# A nanobody against a Brevundimonas DUF5076 protein

The starting design is a 115-residue nanobody that sits across a helix, a loop and a strand edge of a DUF5076 domain-containing protein from Brevundimonas.

Target: MTAAALPIPEEITADGESVTELARVWWNGDVPAMVIRPALRDPALMGGVLAELAWNFSRAYAGSHGLDQEQALQGIVQGWQDAHRRAEGLKGTPLMPSVSVAKISGE

Starting nanobody: QVQLQESGGGLVQPGGSLRLSCAASGSNIKNYNVGWYRQPPGKQREWVATIDTGSGTEYADSVKGRFAISRDNAKNTVYLQMNDLKPEDTAVYYCNALSIYSESWGQGTQVTVSS

Structure prediction before any mutation:
Amino acid sequence: MTAAALPIPEEITADGESVTELARVWWNGDVPAMVIRPALRDPALMGGVLAELAWNFSRAYAGSHGLDQEQALQGIVQGWQDAHRRAEGLKGTPLMPSVSVAKISGE
Amino acid sequence: QVQLQESGGGLVQPGGSLRLSCAASGSNIKNYNVGWYRQPPGKQREWVATIDTGSGTEYADSVKGRFAISRDNAKNTVYLQMNDLKPEDTAVYYCNALSIYSESWGQGTQVTVSS
Repeated sequence: MTAAALPIPEEITADGESVTELARVWWNGDVPAMVIRPALRDPALMGGVLAELAWNFSRAYAGSHGLDQEQALQGIVQGWQDAHRRAEGLKGTPLMPSVSVAKISGE
Repeated sequence: QVQLQESGGGLVQPGGSLRLSCAASGSNIKNYNVGWYRQPPGKQREWVATIDTGSGTEYADSVKGRFAISRDNAKNTVYLQMNDLKPEDTAVYYCNALSIYSESWGQGTQVTVSS
């Protein structure tokens, strides 16, 4: 299965502000592959980014899949809870098969 | 989603050996923690052994030293070598593939240890 790269929003590619890409995530069979850059010094800010991703995906599911937005959000929350529960049940080693960490300083 | 199929079960005398296979399709078994479980007649399913994505292994006390779990990623298969089998090892054996995204079970294979 081939996936096209998602476009970068034009409003952040215009000059005027420094931006940093925090993550690229692909669905690769039954697991993700990702490159992450931990550029936000406060992990709580990253928590906010994750919450906004959940909200935006819930709206997108409503627009593209005909799902009720609140039910889609509930599904994302359930998936988060299930993942944590499953991680606790994994013996000894967290499953992290395809993660790379990019340099913080850009370029 | 990964699909799992067990094979290698059968009837064996006490002290005998069997090798169970858990063949995966639809995804790479290397991305999962794989476990063997068994359900003895009339009892609840119980954990037997696990091999994690780093090939670390763990065993239930009742099978330590007799059973060995292994992974062959080239064949997309996990094995359970069962030695010195005892009547209490009689059960349906299931393999399980677990990640934080999904859990899949095979259909089970019957192992019967009887004189």

Numbering is sequential along each chain, with no antibody scheme. The structures, and every gain, loss or tie described here, are computational estimates rather than measurements.

The nanobody's Q1, V2, S27 and Y32 hydrogen-bond to target D30, and its N31 rests on target V31. In CDR3, Y101 lies against target W27 and P32, I100 against helical A83 and A87, and L98 against R86 and L90. Nanobody N33 and E58 reach L90 and K91 in the loop after that helix.

## The CDR loops around target D30 and R86

Step 1 combines Y32L, Y101F and S102G. Y32 hydrogen-bonds to target D30, Y101 lies against target W27 and P32, and S102 grazes target R86. If we introduce these changes, what we see is looser predicted binding. The variant cannot be placed reliably on the target. Losing hydroxyls or making CDR3 more flexible could each matter, but we cannot separate them.

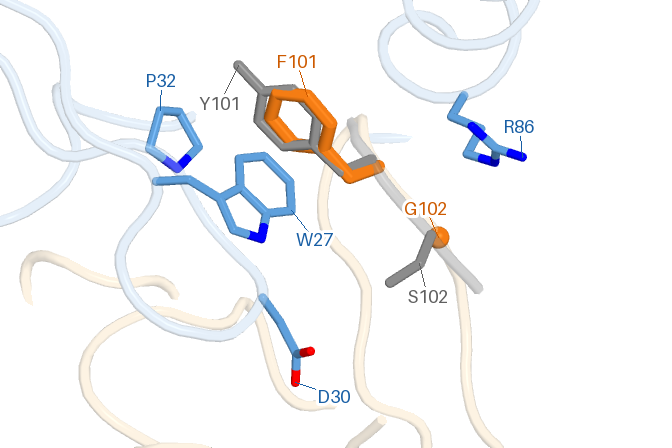
Y101F and S102G near target W27, D30, P32 and R86, with old side chains gray, new ones orange and target residues blue. Each close-up shows one of several predicted models, with close polar atoms joined by dashes; only those that persist from model to model count as bonds in the text.

Step 2 makes T53Y in CDR2, where the threonine just brushes target T93. With this change, the modelled complex seems just as tightly bound. The tyrosine only skims target L90 and P94, probably burying too little to matter.

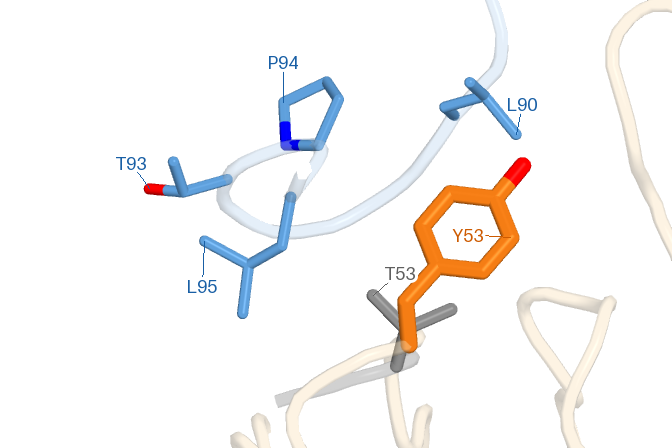
T53Y beside target L90, T93, P94 and L95.

Step 3 is S102W, replacing the serine that grazes target R86. What happens to predicted binding is that it stays put. The indole makes only glancing contact with target D30 and R86, and a new hydrogen bond from nanobody N33 to the target's K91 backbone brings no evident gain.

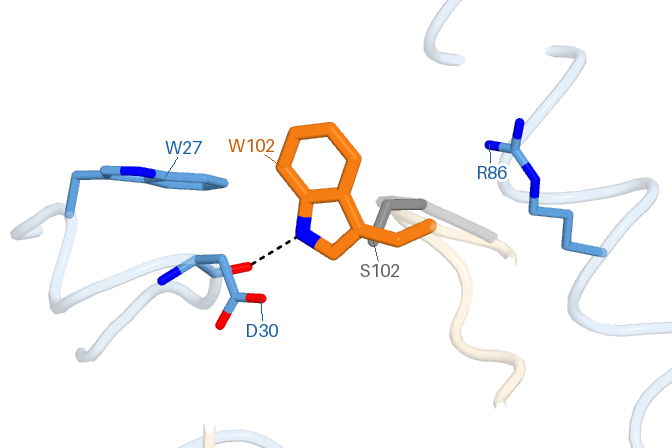
S102W with target W27, D30 and R86.

Step 4 makes S99T, at another serine on the fringe of target R86. The computed effect on target engagement is negligible. Threonine stays just as peripheral, so its methyl seems to add little, although nanobody Y32 now leans on target D30.

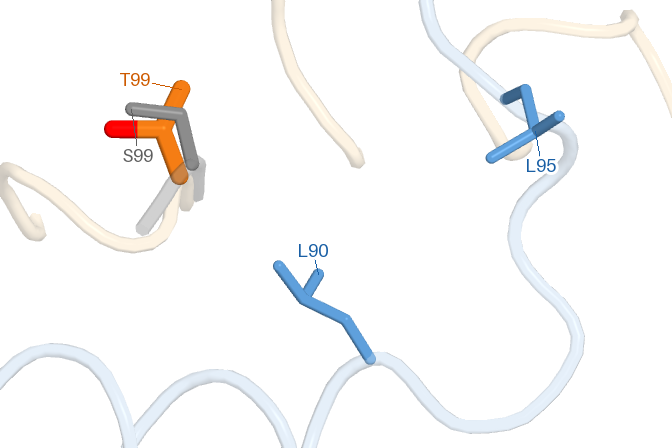
S99T with target L90 and L95.

Step 5 combines E58Q, S99N and S102W. E58 lies against target K91, while both serines graze target R86. Against the target, this variant is predicted to perform better than the starting design, and it becomes the running best. W102 now rests on target D30 and hydrogen-bonds to its backbone. Q58 only brushes target K91, and N99 target V31 and R86. Since S102W alone was neutral, the tryptophan may need its companions to settle, but no single change can take the credit.

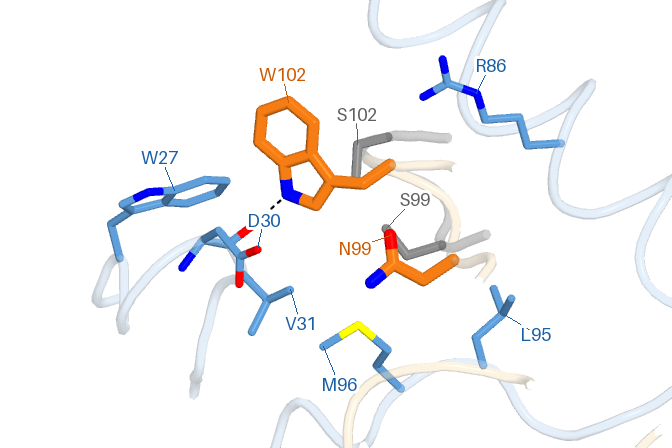
S102W and S99N among target W27, D30, V31, R86, L95 and M96.

## The target's K91 loop and its surroundings

Step 6 makes N33E in CDR1, where the asparagine in the running best hydrogen-bonds to target T93. If we introduce it, what we see is tighter predicted binding, and we carry it forward. E33 lies along target L90 and K91 and hydrogen-bonds to the backbone of K91 and G92. Nanobody T50 gains contact with target K91 and L98 with target R86, while D52 leaves target T93. The longer side chain probably lets a carboxylate reach the loop's backbone NH groups, with the nearby lysine making its charge welcome.

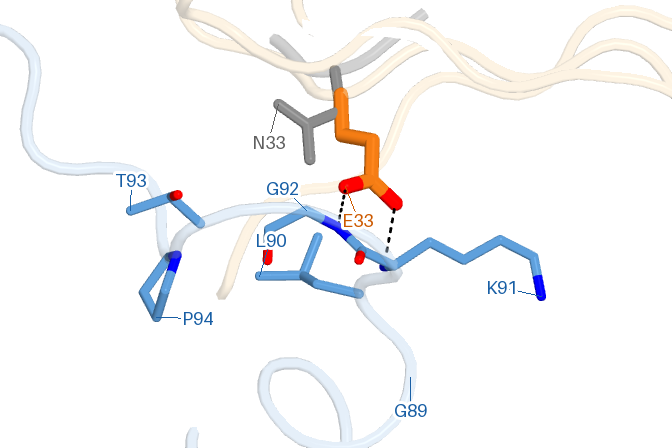
N33E against the target loop from G89 to P94.

Step 7 brings in E33Y, Q58Y and L98F. E33 holds the target's K91 and G92 backbone, Q58 now also hydrogen-bonds to the K91 backbone, and L98 lies against target R86 and L90. With these changes, the modelled complex seems much more loosely bound. The nanobody shifts. Y33 bonds instead to the target's P94 and M96 backbone, Y58 meets target T93 and P94, and F98 keeps only L90. Nanobody W47 and T50 lose target K91, suggesting that the new contacts are a poor trade for the hold on that lysine.

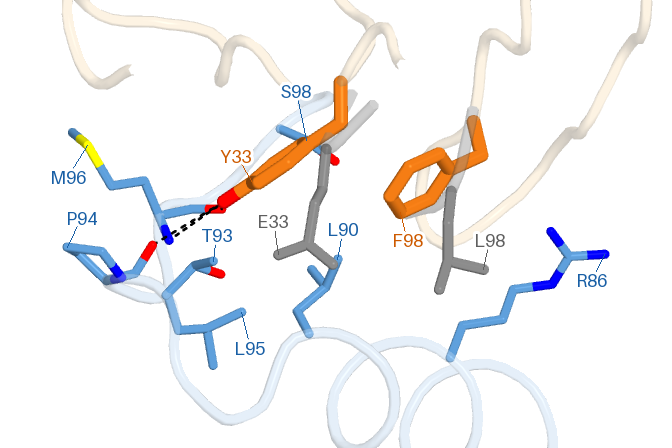
E33Y and L98F near target R86, L90 and T93 to M96.

Step 8 combines E33N, Q58N and Y101V. E33 and Q58 hold the target's K91 loop, and Y101 covers target W27 and P32. What happens to predicted binding is that it drops sharply. No dependable placement emerges. All three side chains shrink, so lost reach is a plausible cause, though we cannot say which matters most.

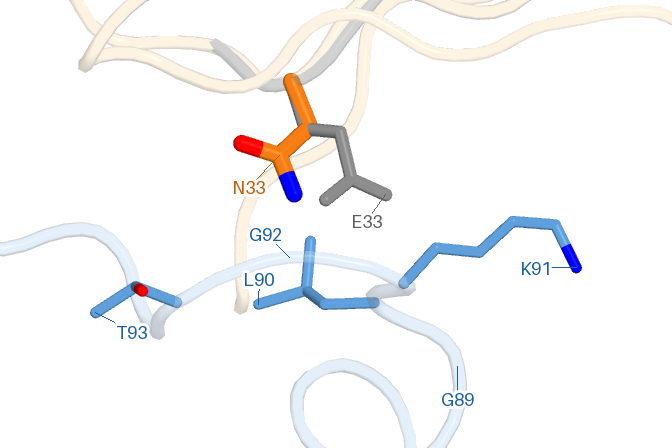
E33N beside target G89 to T93, with the variant laid onto the earlier design's pose.

Step 9 is T50D, at a CDR2 threonine resting on target K91. Computed target engagement is comparable to the running best. Aspartate keeps the contact, but putting another negative charge near the lysine brings no evident reward, perhaps because desolvating it offsets the attraction.

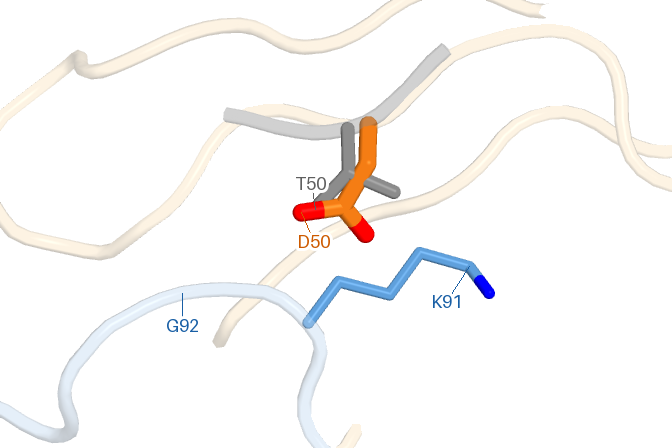
T50D beside target K91 and G92.

Step 10 makes T50L, L98S and I100L. T50 touches target K91, L98 touches R86 and L90, and I100 covers A83 and A87 while bonding through the backbone to R86. Against the target, this variant is predicted to perform worse than the running best. L50 keeps target K91, and L100 keeps the hydrogen bond but trades target A83 for contact with R86 and M96. S98 hardly reaches target L90. Lost hydrophobic contact at 98 is a reasonable suspect, though not an isolated one.

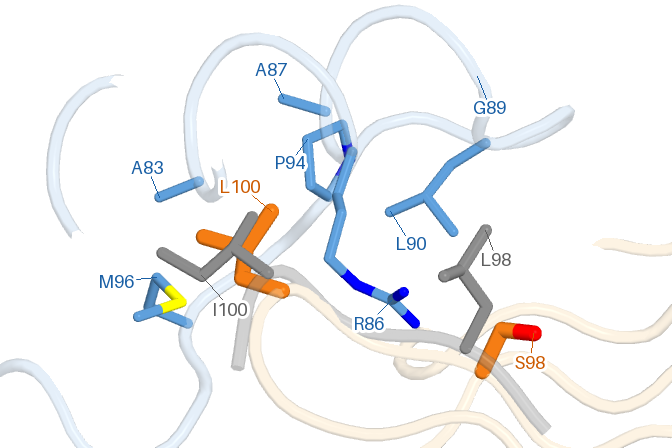
I100L and L98S near target A83, R86, A87, L90 and M96.

Step 11 makes E33Y alone, replacing the glutamate bonded to the target's K91 and G92 backbone. If we introduce it, what we see is looser predicted binding. The nanobody shifts and Y33 retains only target L90. Nanobody W47 and T50 come off target K91, and Q58 loses its hydrogen bond there. The glutamate thus appears to position its neighbours as well as making its own bonds.

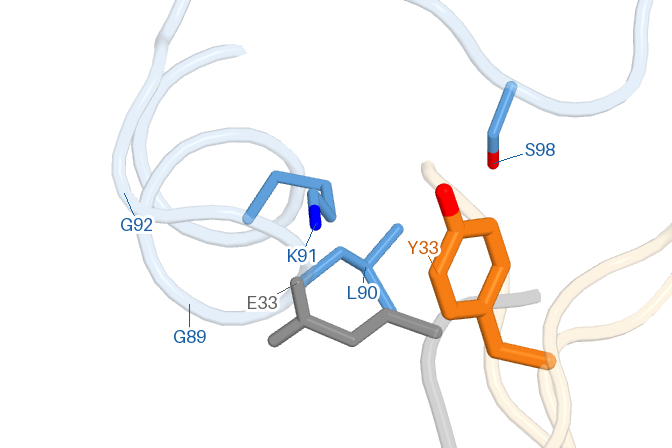
E33Y beside target G89, L90, K91 and G92.

Step 12 combines Q58K, L98I and N99S. Q58 bonds to and lies against target K91, L98 touches R86 and L90, and N99 skims V31, R86 and L90. With these changes, the modelled complex seems far more loosely bound. K58 preserves the glutamine's contacts, I98 loses target R86, and S99 only grazes it. The contacts hardly explain so large a drop. Repulsion between the lysines, or a poor fit for β-branched isoleucine, could contribute.

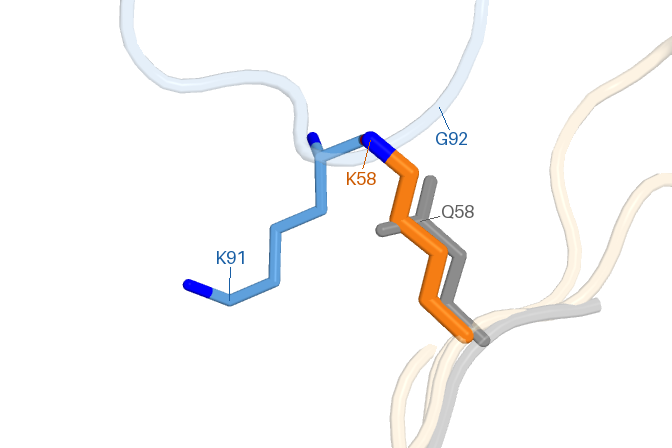
Q58K beside target K91 and G92.

## CDR3 and the target helix

Step 13 is I100W. The isoleucine covers target A83 and A87 and makes a backbone hydrogen bond with R86. What happens to predicted binding is that it goes up, giving a new running best. W100 keeps all of this and extends to target H84, while nanobody L98 gains target G89. The small alanines probably leave a flat patch of helix that a broad indole covers more fully.

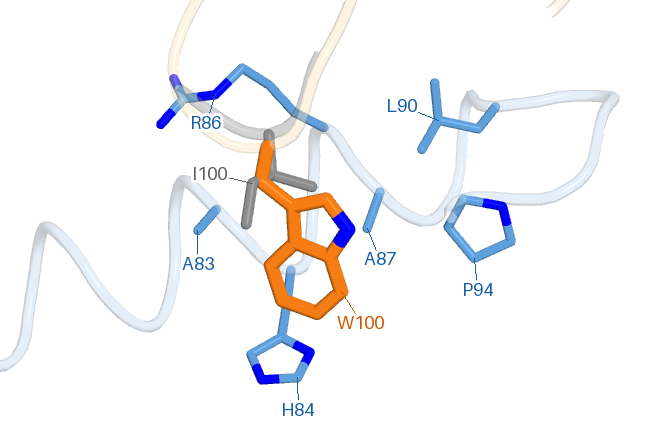
I100W against target A83, H84, R86, A87, L90 and P94.

Step 14 makes L98Y, where the leucine nestles among target R86, G89 and L90. Computed target engagement is greatly reduced relative to the running best. Tyrosine keeps those neighbours and even hydrogen-bonds to the R86 backbone, but nanobody W100 loses target H84 and Q1 loses its bond to target D30. The ring may be too long for this spot, disturbing the fit elsewhere.

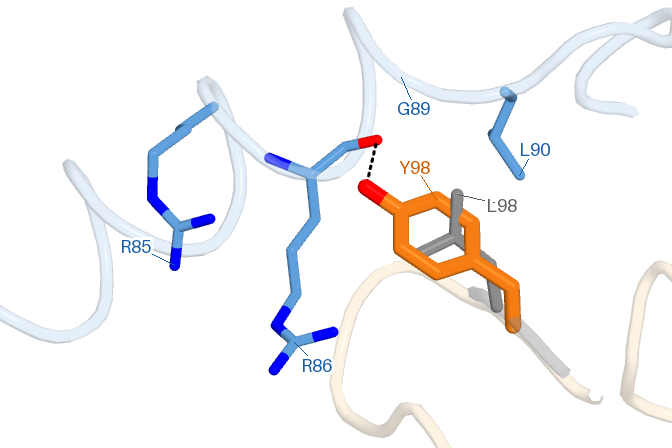
L98Y among target R85, R86, G89 and L90.

## Contacts with target K91 and V31

Step 15 is T50V, at the threonine touching target K91. Against the target, the variant is predicted to perform on par with the running best. Valine has nearly the same shape and keeps the contact. Taken with T50D, this suggests that the hydroxyl is dispensable and that polarity matters little here.

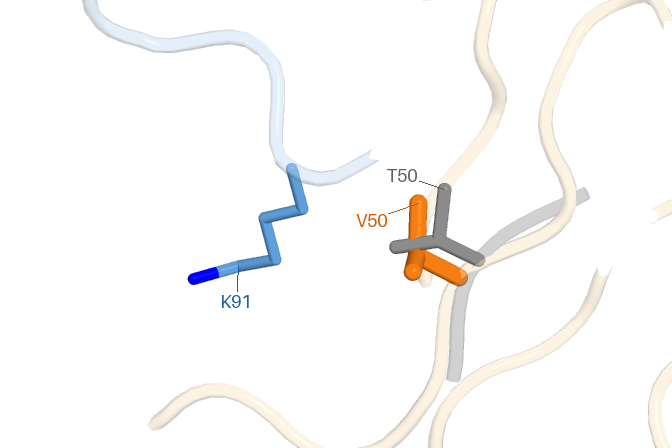
T50V beside target K91.

Step 16 makes E33W, at the glutamate that lies along target L90 and K91 and bonds to the loop's backbone. If we introduce it, what we see is much looser predicted binding. W33 touches target L90 and P97 but makes none of those bonds. Nanobody T50 loses target K91, Q58 its hydrogen bond there, and L98 target G89. As with tyrosine, aromatic bulk seems unable to stand in for the carboxylate.

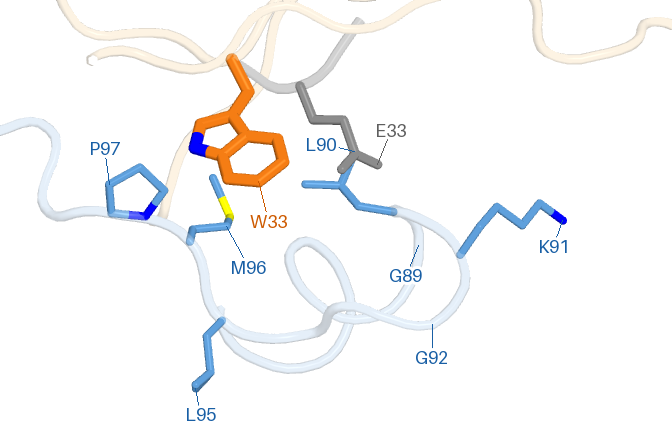
E33W near target G89 to G92 and L95 to P97.

Step 17 is N31T, where the CDR1 asparagine rests on target V31. With this change, the modelled complex seems just as tightly bound. Threonine makes the same contact, which apparently does not depend on the amide, and N31 stays.

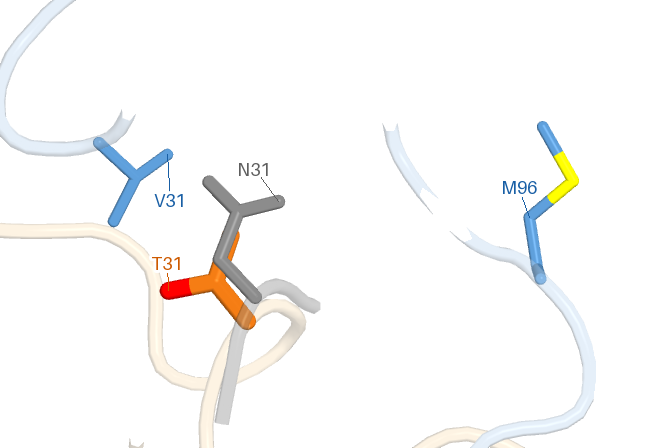
N31T with target V31 and M96.

## The resulting complex

The best design overall comes from step 13 and carries N33E, E58Q, S99N, I100W and S102W. It is predicted to bind far better than the start, although its modelled interface is only moderately certain.

Final nanobody: QVQLQESGGGLVQPGGSLRLSCAASGSNIKNYEVGWYRQPPGKQREWVATIDTGSGTQYADSVKGRFAISRDNAKNTVYLQMNDLKPEDTAVYYCNALNWYWESWGQGTQVTVSS

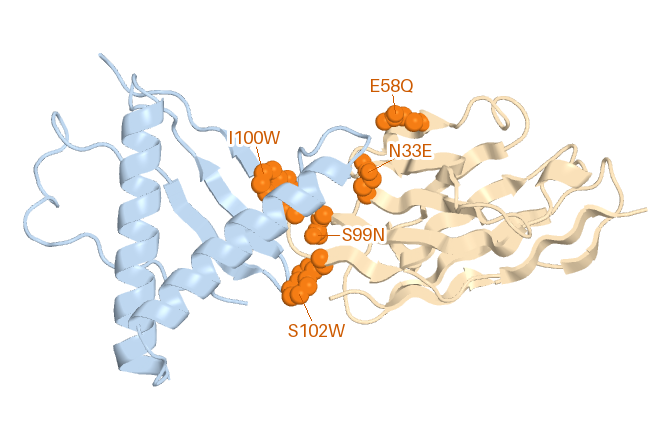
The whole final complex, with the target pale blue, the nanobody pale orange and side chains that differ from the start as orange spheres.

## What this target wants

At the target's K91 loop, the predictions favor glutamate at nanobody position 33, bonding to the backbone while W47, T50 and Q58 gather around the lysine. Aromatics at 33 undo that arrangement. Glutamine is the best-supported choice at 58, though it was never changed alone.

On the target helix, they favor a broad aromatic, tryptophan, at nanobody position 100 and leucine at 98. Tyrosine at 98 is costly despite its added hydrogen bond, and every combination that replaced the leucine also fared worse.

Around target W27, D30 and P32, the favored design keeps the nanobody's Q1, S27, Y32 and Y101 and adds W102, though the evidence for changing 32 or 101, and the gain with W102, come only from combined changes. Nanobody positions 31, 50 and 53 tolerate the single substitutions tried without any predicted gain. The main thing to avoid is winning a new local contact at the expense of the hold on the K91 loop or the fit along the helix.